# Side-chain swaps in a minibinder against *Escherichia coli* putative antitermination protein Q

A surface that sets hydrophobic side chains between acidic and basic ones poses a problem of balance, because a binder must cover the oily patch without leaving nearby charges stripped of both water and partners. The putative antitermination protein Q of *Escherichia coli* presented such a site to a helical minibinder of 93 residues.

Target sequence: MRDIQMVLERWGAWAASGNTGVDYSPIAAGFKGLLPSTAKPRPACSDDDGLIIENCLTRLKKKKPDEYSLLVAHYLLRISKRQIARTRKKSEKAIRIEMQIAEGFIDGCLSMLGVRLEMDDWLPKKVKND

Starting binder sequence: GASLLRALRRIARAALDVDDGGFLAIRALIAVRQSGVTDEREQRRVLRRELRKLSPADRDELERAVIEAASKAPPSIQRLAARFIEDIRAVRQ

Co-folded model of the target and the binder:
């Protein structure tokens, strides 16, 4: 079972490297002053994986731009869910639910594409609860 | 020369914000990558098989997206995009 949170963390590291050609500055401007000044480097995904995930994110952006900006803020810009909640004047619980919906959208896109990511061969899988 | 996979990656990157044409380019990349085929001639056979599955309207949208993406790319990538456009046109009936 794919761990979509780890997938998006790897995407965020890849996108932060500037390889995407996508302009994230409008979202970053909404969180100015909250951006981490330094952070531990995160391992990135491959270019192929990054392009696949970014394409799924573009579909989310067109349909639900607020959910798209949530994923970018958290996974690319490294803003905590608590800080996002303060900025949007929502409870942290509401942000967690919105994040899970957005994550589910990307996971669903990957499933419909039938894609096996390169990182699927080396990322830990989620432990089954049943 | 440059591989078909490299050309598809460059086109897909350039087409990230292009409508459904960008998504179709990603599907082509996935099909060739996941085939496991390394020979370029065989990769083109896989690519053309995927292109035949598209509706005529989807092939037109993909072609438009590839042309737009190529206009922003260096000449070496433009030449690879031209070959991809040839593939798109070759499967049209």
């Amino acid at each position: 079972m794919r761990d979509i949170q780890m997938v998006l963390e790897r995407w965020g590291a890849w996108a932060a490297s500037g390889n995407t050609g996508v302009d994230y500055s409008p979202i970053a401007a909404g969180f100015k002053g909250l951006l981490p000044s330094t952070a531990k480097p995160r391992p990135a995904c491959s270019d192929d994986d990054g392009l696949i995930i970014e394409n799924c994110l573009t579909r989310l952006k067109k349909k639900k731009p607020d959910e798209y900006s949530l994923l970018v803020a958290h996974y690319l810009l490294r803003i905590s869910k608590r800080q996002i909640a303060r900025t949007r004047k929502k409870s942290e619980k509401a942000i967690r639910i919105e994040m899970q919906i957005a994550e589910g959208f990307i996971d669903g896109c990957l499933s419909m594409l039938g894609v096996r990511l390169e990182m699927d061969d080396w990322l830990p899988k989620k432990v089954k609860n049943d | 020369g440059a591989s078909l996979l490299r050309a598809l990656r460059r086109i897909a990157r350039a087409a990230l914000d292009v409508d459904d044409g960008g998504f179709l380019a990603i599907r082509a990349l996935i099909a060739v990558r996941q085939s496991g085929v390394t020979d370029e001639r065989e990769q083109r056979r896989v690519l053309r098989r995927e292109l035949r599955k598209l509706s005529p309207a989807d092939r037109d949208e993909l072609e438009r997206a590839v042309i737009e993406a190529a206009s922003k790319a260096p000449p070496s990538i433009q030449r690879l995009a031209a070959r991809f456009i040839e593939d798109i046109r070759a499967v049209r009936q």

All structures and effects on binding described here were computed, and none was measured. Each round applied one or more swaps to the best design so far, called the reference.

## Round 1: Arg27→Tyr

Arg27, on the binder's second helix, rested against target Leu113. The tyrosine variant, set against the reference, was predicted to be a weaker binder. It could not be placed reliably on the target, so the cause was uncertain, although a rigid ring may fit less easily here than a flexible chain.

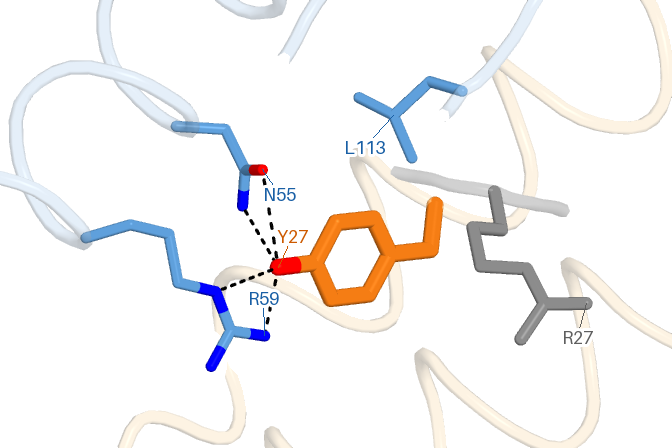
Arg27→Tyr beside target Asn55, Arg59 and Leu113, with the old side chain in gray, the new one in orange and target residues in blue. Only one of the repeated predictions is pictured each time, with dashes for its possible hydrogen bonds; the text follows the consensus of the predictions, so the two can differ.

## Round 2: Asp19→Asn

Asp19, in the loop between the binder's first two helices, formed a salt bridge with target Lys62. The prediction was that asparagine weakened binding. No dependable bound structure emerged, but since the amide keeps the size of aspartate and removes its charge, lost attraction to the lysine was a plausible cause.

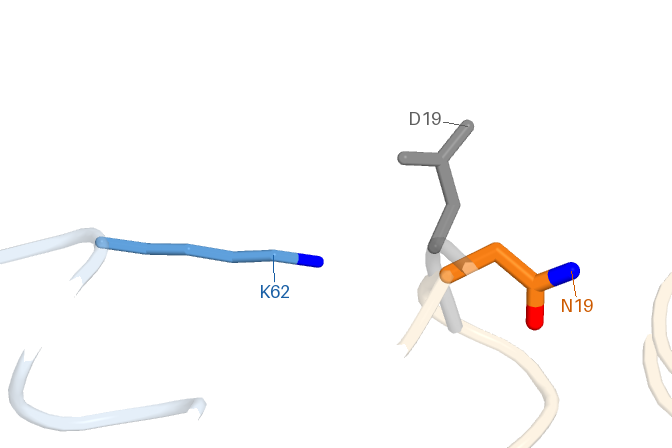
Asp19→Asn with target Lys62.

## Round 3: Arg33→His

Arg33, on the second helix, lay against target Asp48, paired with Asp49 and hydrogen-bonded to the backbone of Arg116. The swap to histidine compromised predicted affinity and left the binding geometry uncertain. Shorter and mostly neutral, histidine probably could not replace the reach and charge of arginine.

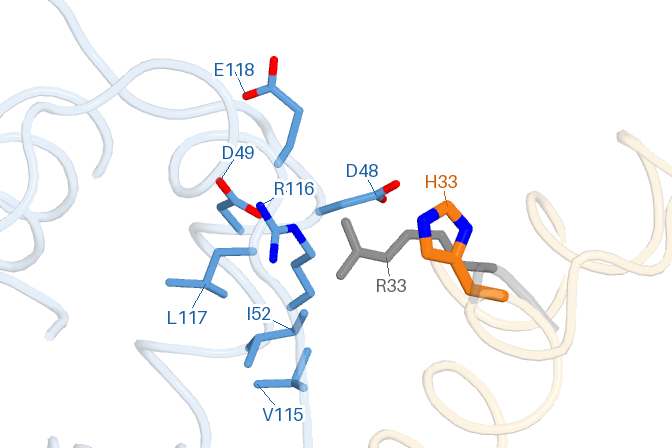
Arg33→His among target residues including Asp48, Asp49 and Arg116.

## Round 4: Ile30→Val

Ile30, also on the second helix, met the hydrophobic cluster of target Ile52, Leu113 and Val115. The valine variant was modelled as a far stronger binder and became the reference.

Val30 retained only the packing against Val115. Elsewhere, binder Leu16 gained contact with target Asn55 and binder Ile26 with target Leu113, while Arg33 ceased to lean on target Asp48. Removing one methylene group may have let the neighbouring side chains settle closer to the target.

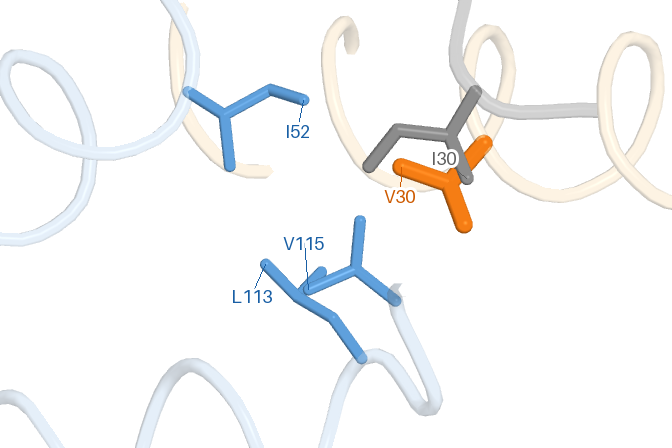
Ile30→Val with target Ile52, Leu113 and Val115.

## Round 5: Arg9→Ala + Asp17→Val + Asp19→Glu

Arg9, on the first helix, packed against target Asp48 and formed a salt bridge with it. Binder Asp17, on the same helix, and Asp19 only grazed target Thr58 and Lys62 in this reference. Together the swaps were expected to weaken binding greatly. The variant had no trustworthy placement, and this round alone could not apportion the loss.

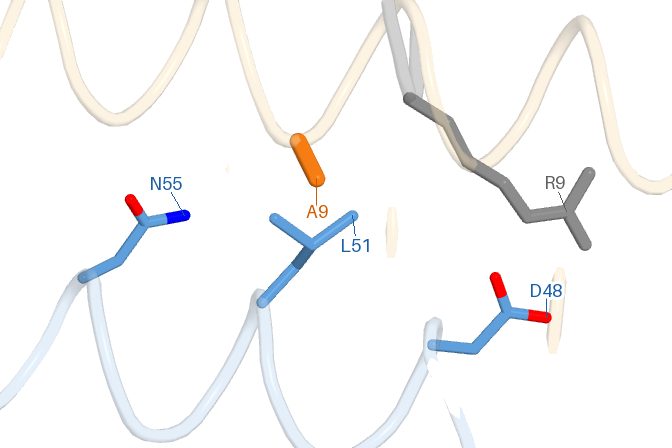
Arg9→Ala with target Asp48, Leu51 and Asn55.

## Round 6: Asp17→Val

Asp17, with its marginal contacts to target Thr58 and Lys62, was next replaced alone. The swap severely compromised computed affinity, and no reliable complex was obtained. Such faint contacts did not explain so large a loss, but the valine could have sufficed to cause the preceding result.

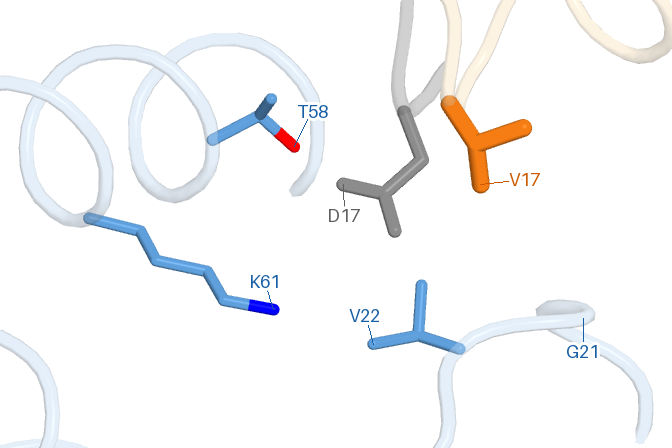
Asp17→Val with target Gly21, Val22, Thr58 and Lys61.

## Round 7: Leu16→Phe + Asp19→Arg

Leu16, on the first helix, sat against target Val22, Glu54 and Asn55, while Asp19 brushed target Thr58 and Lys62. The double variant was predicted to be a far weaker binder, with no well-defined position on the target. Crowding by the ring and repulsion between the new arginine and Lys62 were both possible, and could not be separated.

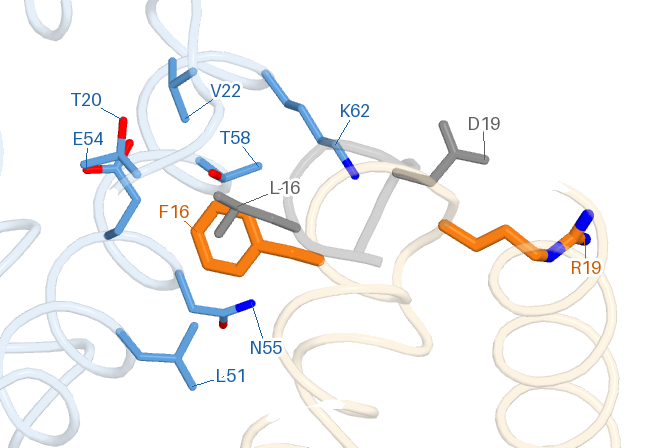
Leu16→Phe + Asp19→Arg among target residues including Val22, Glu54, Asn55 and Lys62.

## Round 8: Arg9→Ala + Leu29→Phe

Arg9 still paired with target Asp48, whereas Leu29, on the second helix, had no consistent contact with the target. The calculation suggested that the two swaps strengthened binding, and both were carried forward.

Phe29 packed against target Asp48 and Ile52, and Ala9 lightly touched target Leu51. Binder Arg6 took over the salt bridge to Asp48, Arg13 gained a hydrogen bond to the backbone of target Thr20, and Val30 reached Ile52, although Ile26 lost target Leu113. New aromatic packing with a substitute ion pair may explain the gain, but neither swap was tested alone.

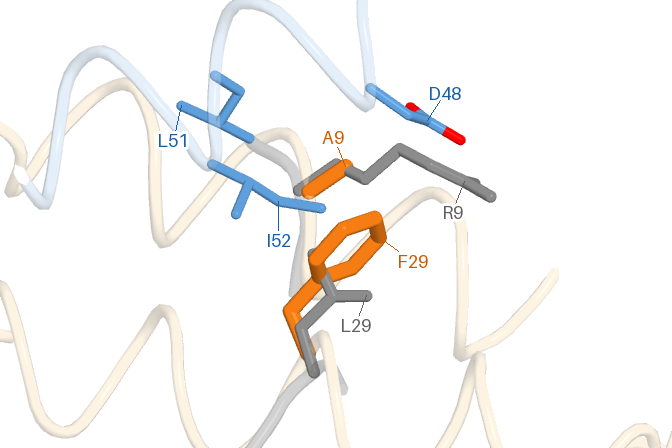
Arg9→Ala + Leu29→Phe with target Asp48, Leu51 and Ile52.

## Round 9: Asp17→Val + Asp19→Glu

In the new reference, Asp17 skimmed target Thr58 and Asp19 skimmed target Lys62. The paired swaps left predicted affinity about the same, and the reference was retained. Val17 made no persistent contact, Glu19 stayed in light contact with Lys62, and binder Asp20 lost its salt bridge to target Arg59, apparently at little net cost.

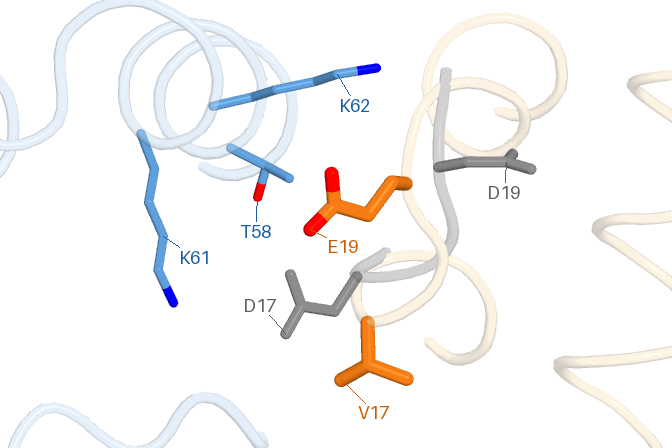
Asp17→Val + Asp19→Glu with target Thr58, Lys61 and Lys62.

## Round 10: Arg6→His + Arg13→Asn + Arg33→Leu

Binder Arg6 paired with target Asp48, and Arg13 lay on target Leu51 while bonding to the backbone of Asn19 and Thr20. Binder Arg33 engaged target Asp49 and the Arg116 backbone. Set against the reference, the triple variant was computed to be a far weaker binder and could not be positioned with confidence. Removing three positive charges beside an acidic surface was a likely cause, though their individual shares were unknown.

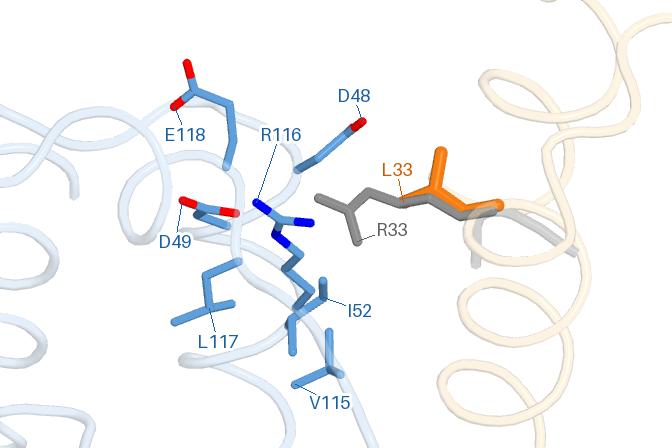
Arg33→Leu near target Asp48, Asp49 and Arg116, with the variant superimposed on the earlier design's pose.

## Round 11: Asp17→Val

Asp17, which just reached target Thr58, was replaced alone again, now in the presence of Ala9 and Phe29. The prediction was that this greatly weakened binding. Val17 found no steady partner, and binder Phe23 gained packing against target Met112, neither of which explained the loss. Comparison with round 9 suggested that Glu19 had offset the valine in this background, although it had brought no such rescue in round 5.

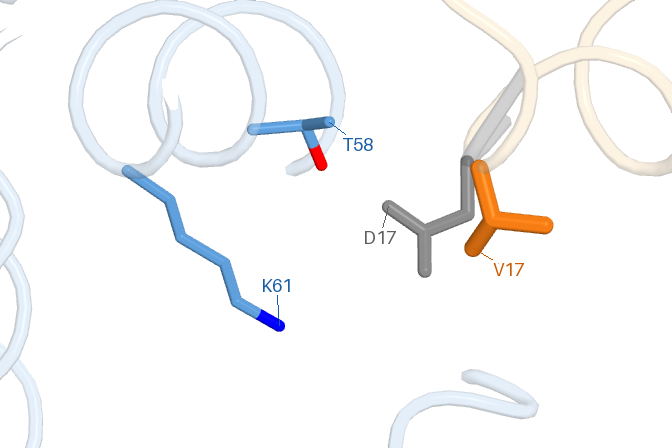
Asp17→Val with target Thr58 and Lys61.

## Round 12: Ala9→Ser + Phe23→Tyr + Ile26→Ala

Ala9 lay just within reach of target Leu51. On the second helix, Phe23 packed against target Cys56, Arg59 and Leu113, and Ile26 against target Leu51, Ile52 and Asn55. The swaps sharply reduced modelled affinity and left no credible bound arrangement. Burying a hydroxyl at position 23 or opening a cavity at position 26 could each have been costly, but neither was isolated.

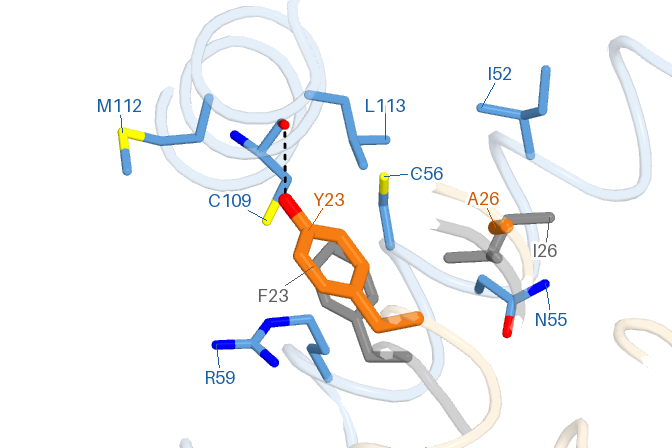
Phe23→Tyr + Ile26→Ala among target residues including Ile52, Cys56, Arg59 and Leu113.

## Round 13: Arg13→Gln + Asp20→Ser + Phe29→Met

Arg13 touched target Leu51 and bonded to the backbone of Asn19 and Thr20. Asp20, in the binder's loop, paired with target Arg59, and Phe29 covered target Asp48 and Ile52. The resulting variant was predicted to bind far more weakly than the reference.

Gln13 hydrogen-bonded instead to target Asn55 and Thr58, Ser20 scarcely reached Arg59, and Met29 kept only Ile52. Binder Arg6 switched from target Asp48 to Asp47, and Ile26 lost Leu51. This exchange of partners suggested that the binder had slid into a less favorable position.

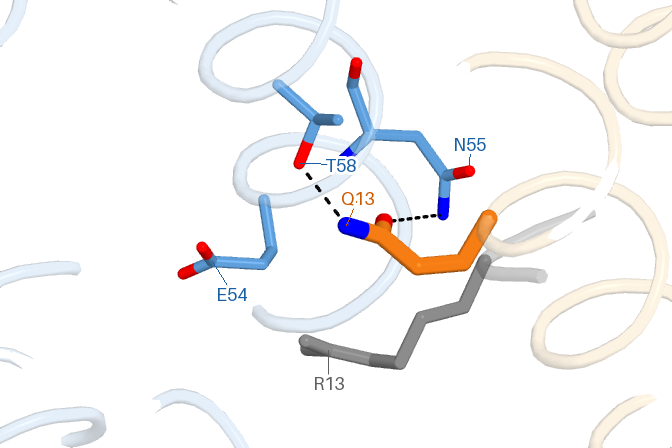
Arg13→Gln with target Glu54, Asn55 and Thr58, the old binder being superimposed on the new pose.

## Round 14: Arg13→Met + Ile26→Val

Arg13 held the target backbone at Asn19 and Thr20, and Ile26 lay across target Leu51, Ile52 and Asn55. Replacing both was expected to weaken binding greatly.

Met13 settled against target Glu54, Asn55 and Thr58, and Val26 against Asn55 and Leu113. Binder Leu16 moved to target Thr58 and Arg59, and Arg6 lost its salt bridge. As in round 13, displacement accompanied the removal of Arg13, which may therefore help to align the first helix, although it was never swapped alone.

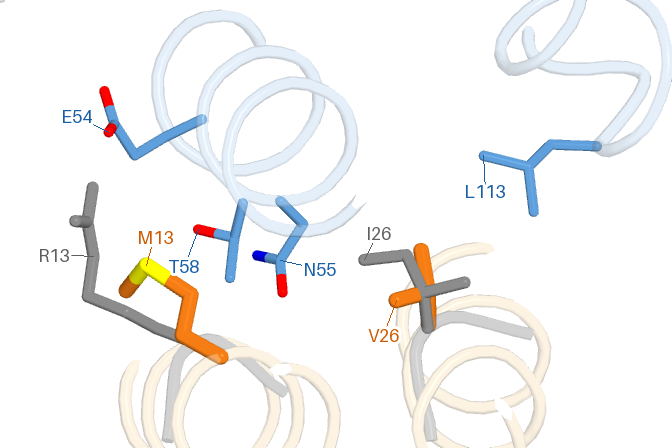
Arg13→Met + Ile26→Val with target Glu54, Asn55, Thr58 and Leu113, the old binder being laid over the new pose.

## Round 15: Ala15→Leu + Asp17→Val + Glu61→Gln

Neither Ala15, on the binder's first helix, nor Glu61, on its fourth, contacted the target consistently, and Asp17 only grazed target Thr58. The combination boosted predicted affinity and became the reference.

Leu15 and Gln61 also lacked steady contacts, and Val17 brushed target Gly21. Binder Ala12, Leu16 and Asp19 gained packing against target Leu51, Val22 and Lys61, respectively, while the salt bridges to target Arg59 and Asp49 and the hydrogen bond to Thr20 disappeared. The swaps may have reseated the binder indirectly, but the contacts did not reveal why a valine that was harmful alone was tolerated in this company.

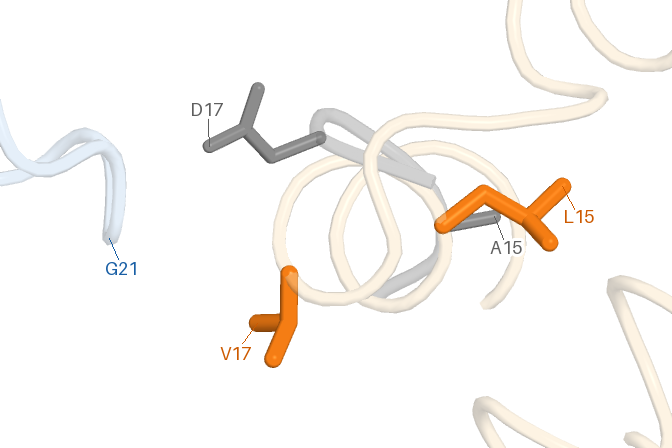
Ala15→Leu + Asp17→Val with target Gly21, the old binder being superimposed on the new pose.

## Round 16: Asp20→Tyr

Asp20 now formed a salt bridge with target Lys62. The tyrosine variant was modelled as a far weaker binder. Tyr20 made only glancing contact with target Arg59, and binder Asp19 lost its salt bridge to target Lys61, resting against Lys62 instead. New hydrogen bonds involving backbone atoms appeared nearby, but seemingly could not compensate for the loop's lost ion pairs.

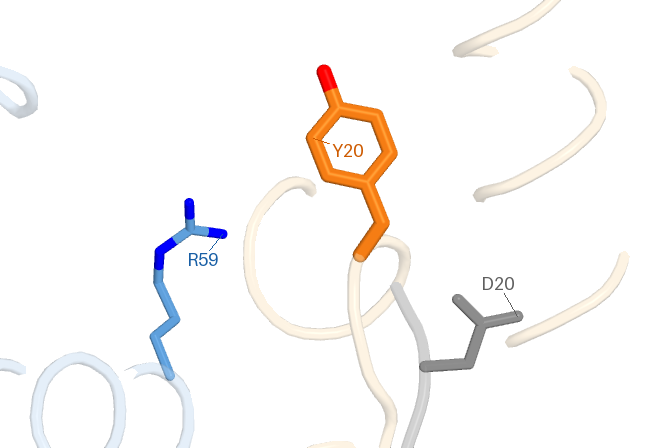
Asp20→Tyr with target Arg59, the old binder being laid over the new pose.

## Round 17: Leu16→Phe + Val30→Ile

Leu16 contacted target Val22, Glu54 and Asn55, and Val30 contacted target Val115. The calculation indicated that enlarging both weakened binding.

Phe16 packed against target Val22, Leu51 and Glu54, and Ile30 regained target Ile52 and Leu113. However, binder Asp19 lost its hold on target Lys61, and Phe23 lost target Cys56. Extra bulk may have bought local contacts at the expense of the wider fit, a reading consistent with round 4, though Phe16 could also have contributed.

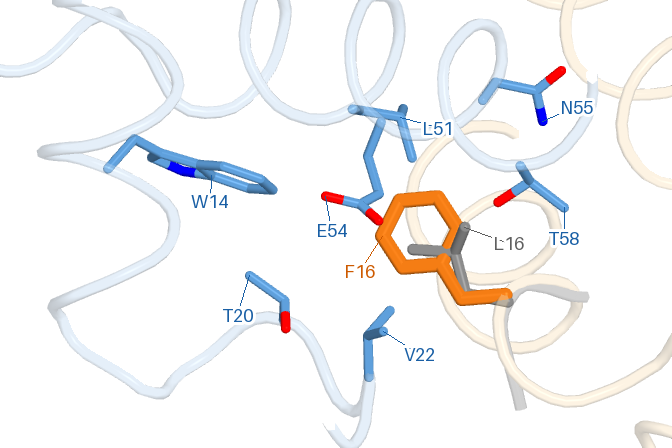
Leu16→Phe among target residues including Val22, Leu51, Glu54 and Asn55.

## Round 18: Phe23→Arg

Phe23 nestled among target Cys56, Arg59, Cys109, Met112 and Leu113. The swap to arginine severely compromised predicted affinity, and no convincing complex was found. A positive charge was probably ill suited to this largely nonpolar pocket, particularly beside Arg59.

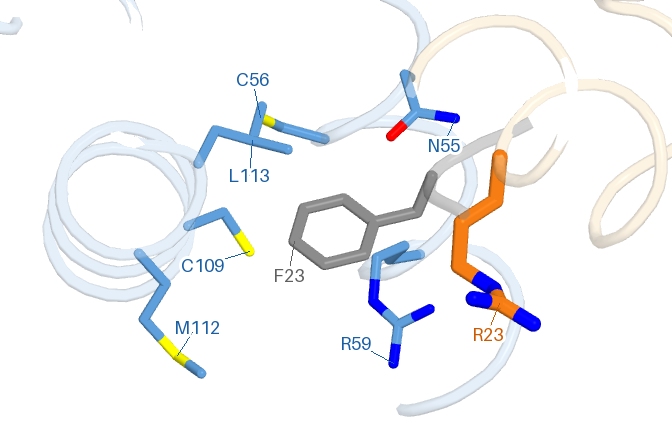
Phe23→Arg with target Asn55, Cys56, Arg59, Cys109, Met112 and Leu113.

## The final design and the preferences of the site

The best design was the reference established in round 15, which carried Arg9→Ala + Ala15→Leu + Asp17→Val + Leu29→Phe + Ile30→Val + Glu61→Gln. It was predicted to bind far more strongly than the starting design, through a confidently modelled interface.

Final binder sequence: GASLLRALARIARALLVVDDGGFLAIRAFVAVRQSGVTDEREQRRVLRRELRKLSPADRDQLERAVIEAASKAPPSIQRLAARFIEDIRAVRQ

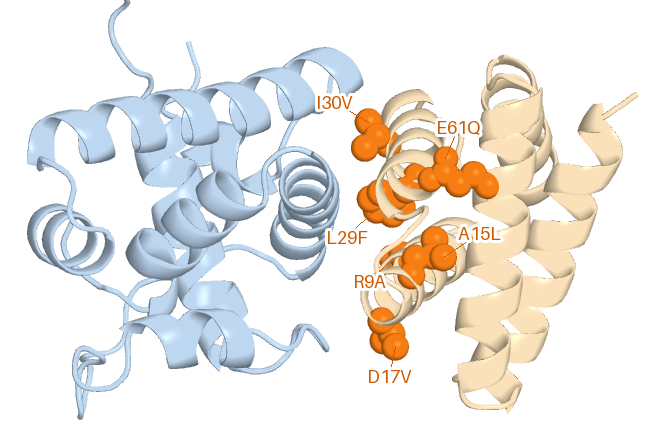
The final complex, with the target in pale blue, the binder in pale orange and side chains that differ from the start as orange spheres.

The predictions favored a closely fitted hydrophobic face on the binder's second helix. Phe23 occupied the pocket around target Cys56 and Met112, Ile26 spanned target Leu51, Ile52 and Leu113, Phe29 met Ile52, and Val30 met Val115. Ala12 and Leu16 extended this face along the first helix. The only gain traceable to a single swap came from the smaller side chain at position 30.

Around this core, the favored designs matched the target's polar groups. Binder Arg6 faced target Asp48, and the acidic loop residues Asp19 and Asp20 faced target Lys61 and Lys62. Long hydrogen-bonding side chains reached the target backbone, with Arg13 at Asn19, Arg33 at Arg116, and the untested Gln34 at Gly114 and Arg116.

The predictions disfavored a positive charge at position 23, removal of either loop charge, tyrosine at 27 and histidine at 33. Combinations that replaced Arg13, enlarged Leu16 or shortened Ile26 also fared poorly. Valine at position 17 was disfavored alone and tolerated only with particular accompanying swaps, so the predictions gave no support for transferring it by itself to another design.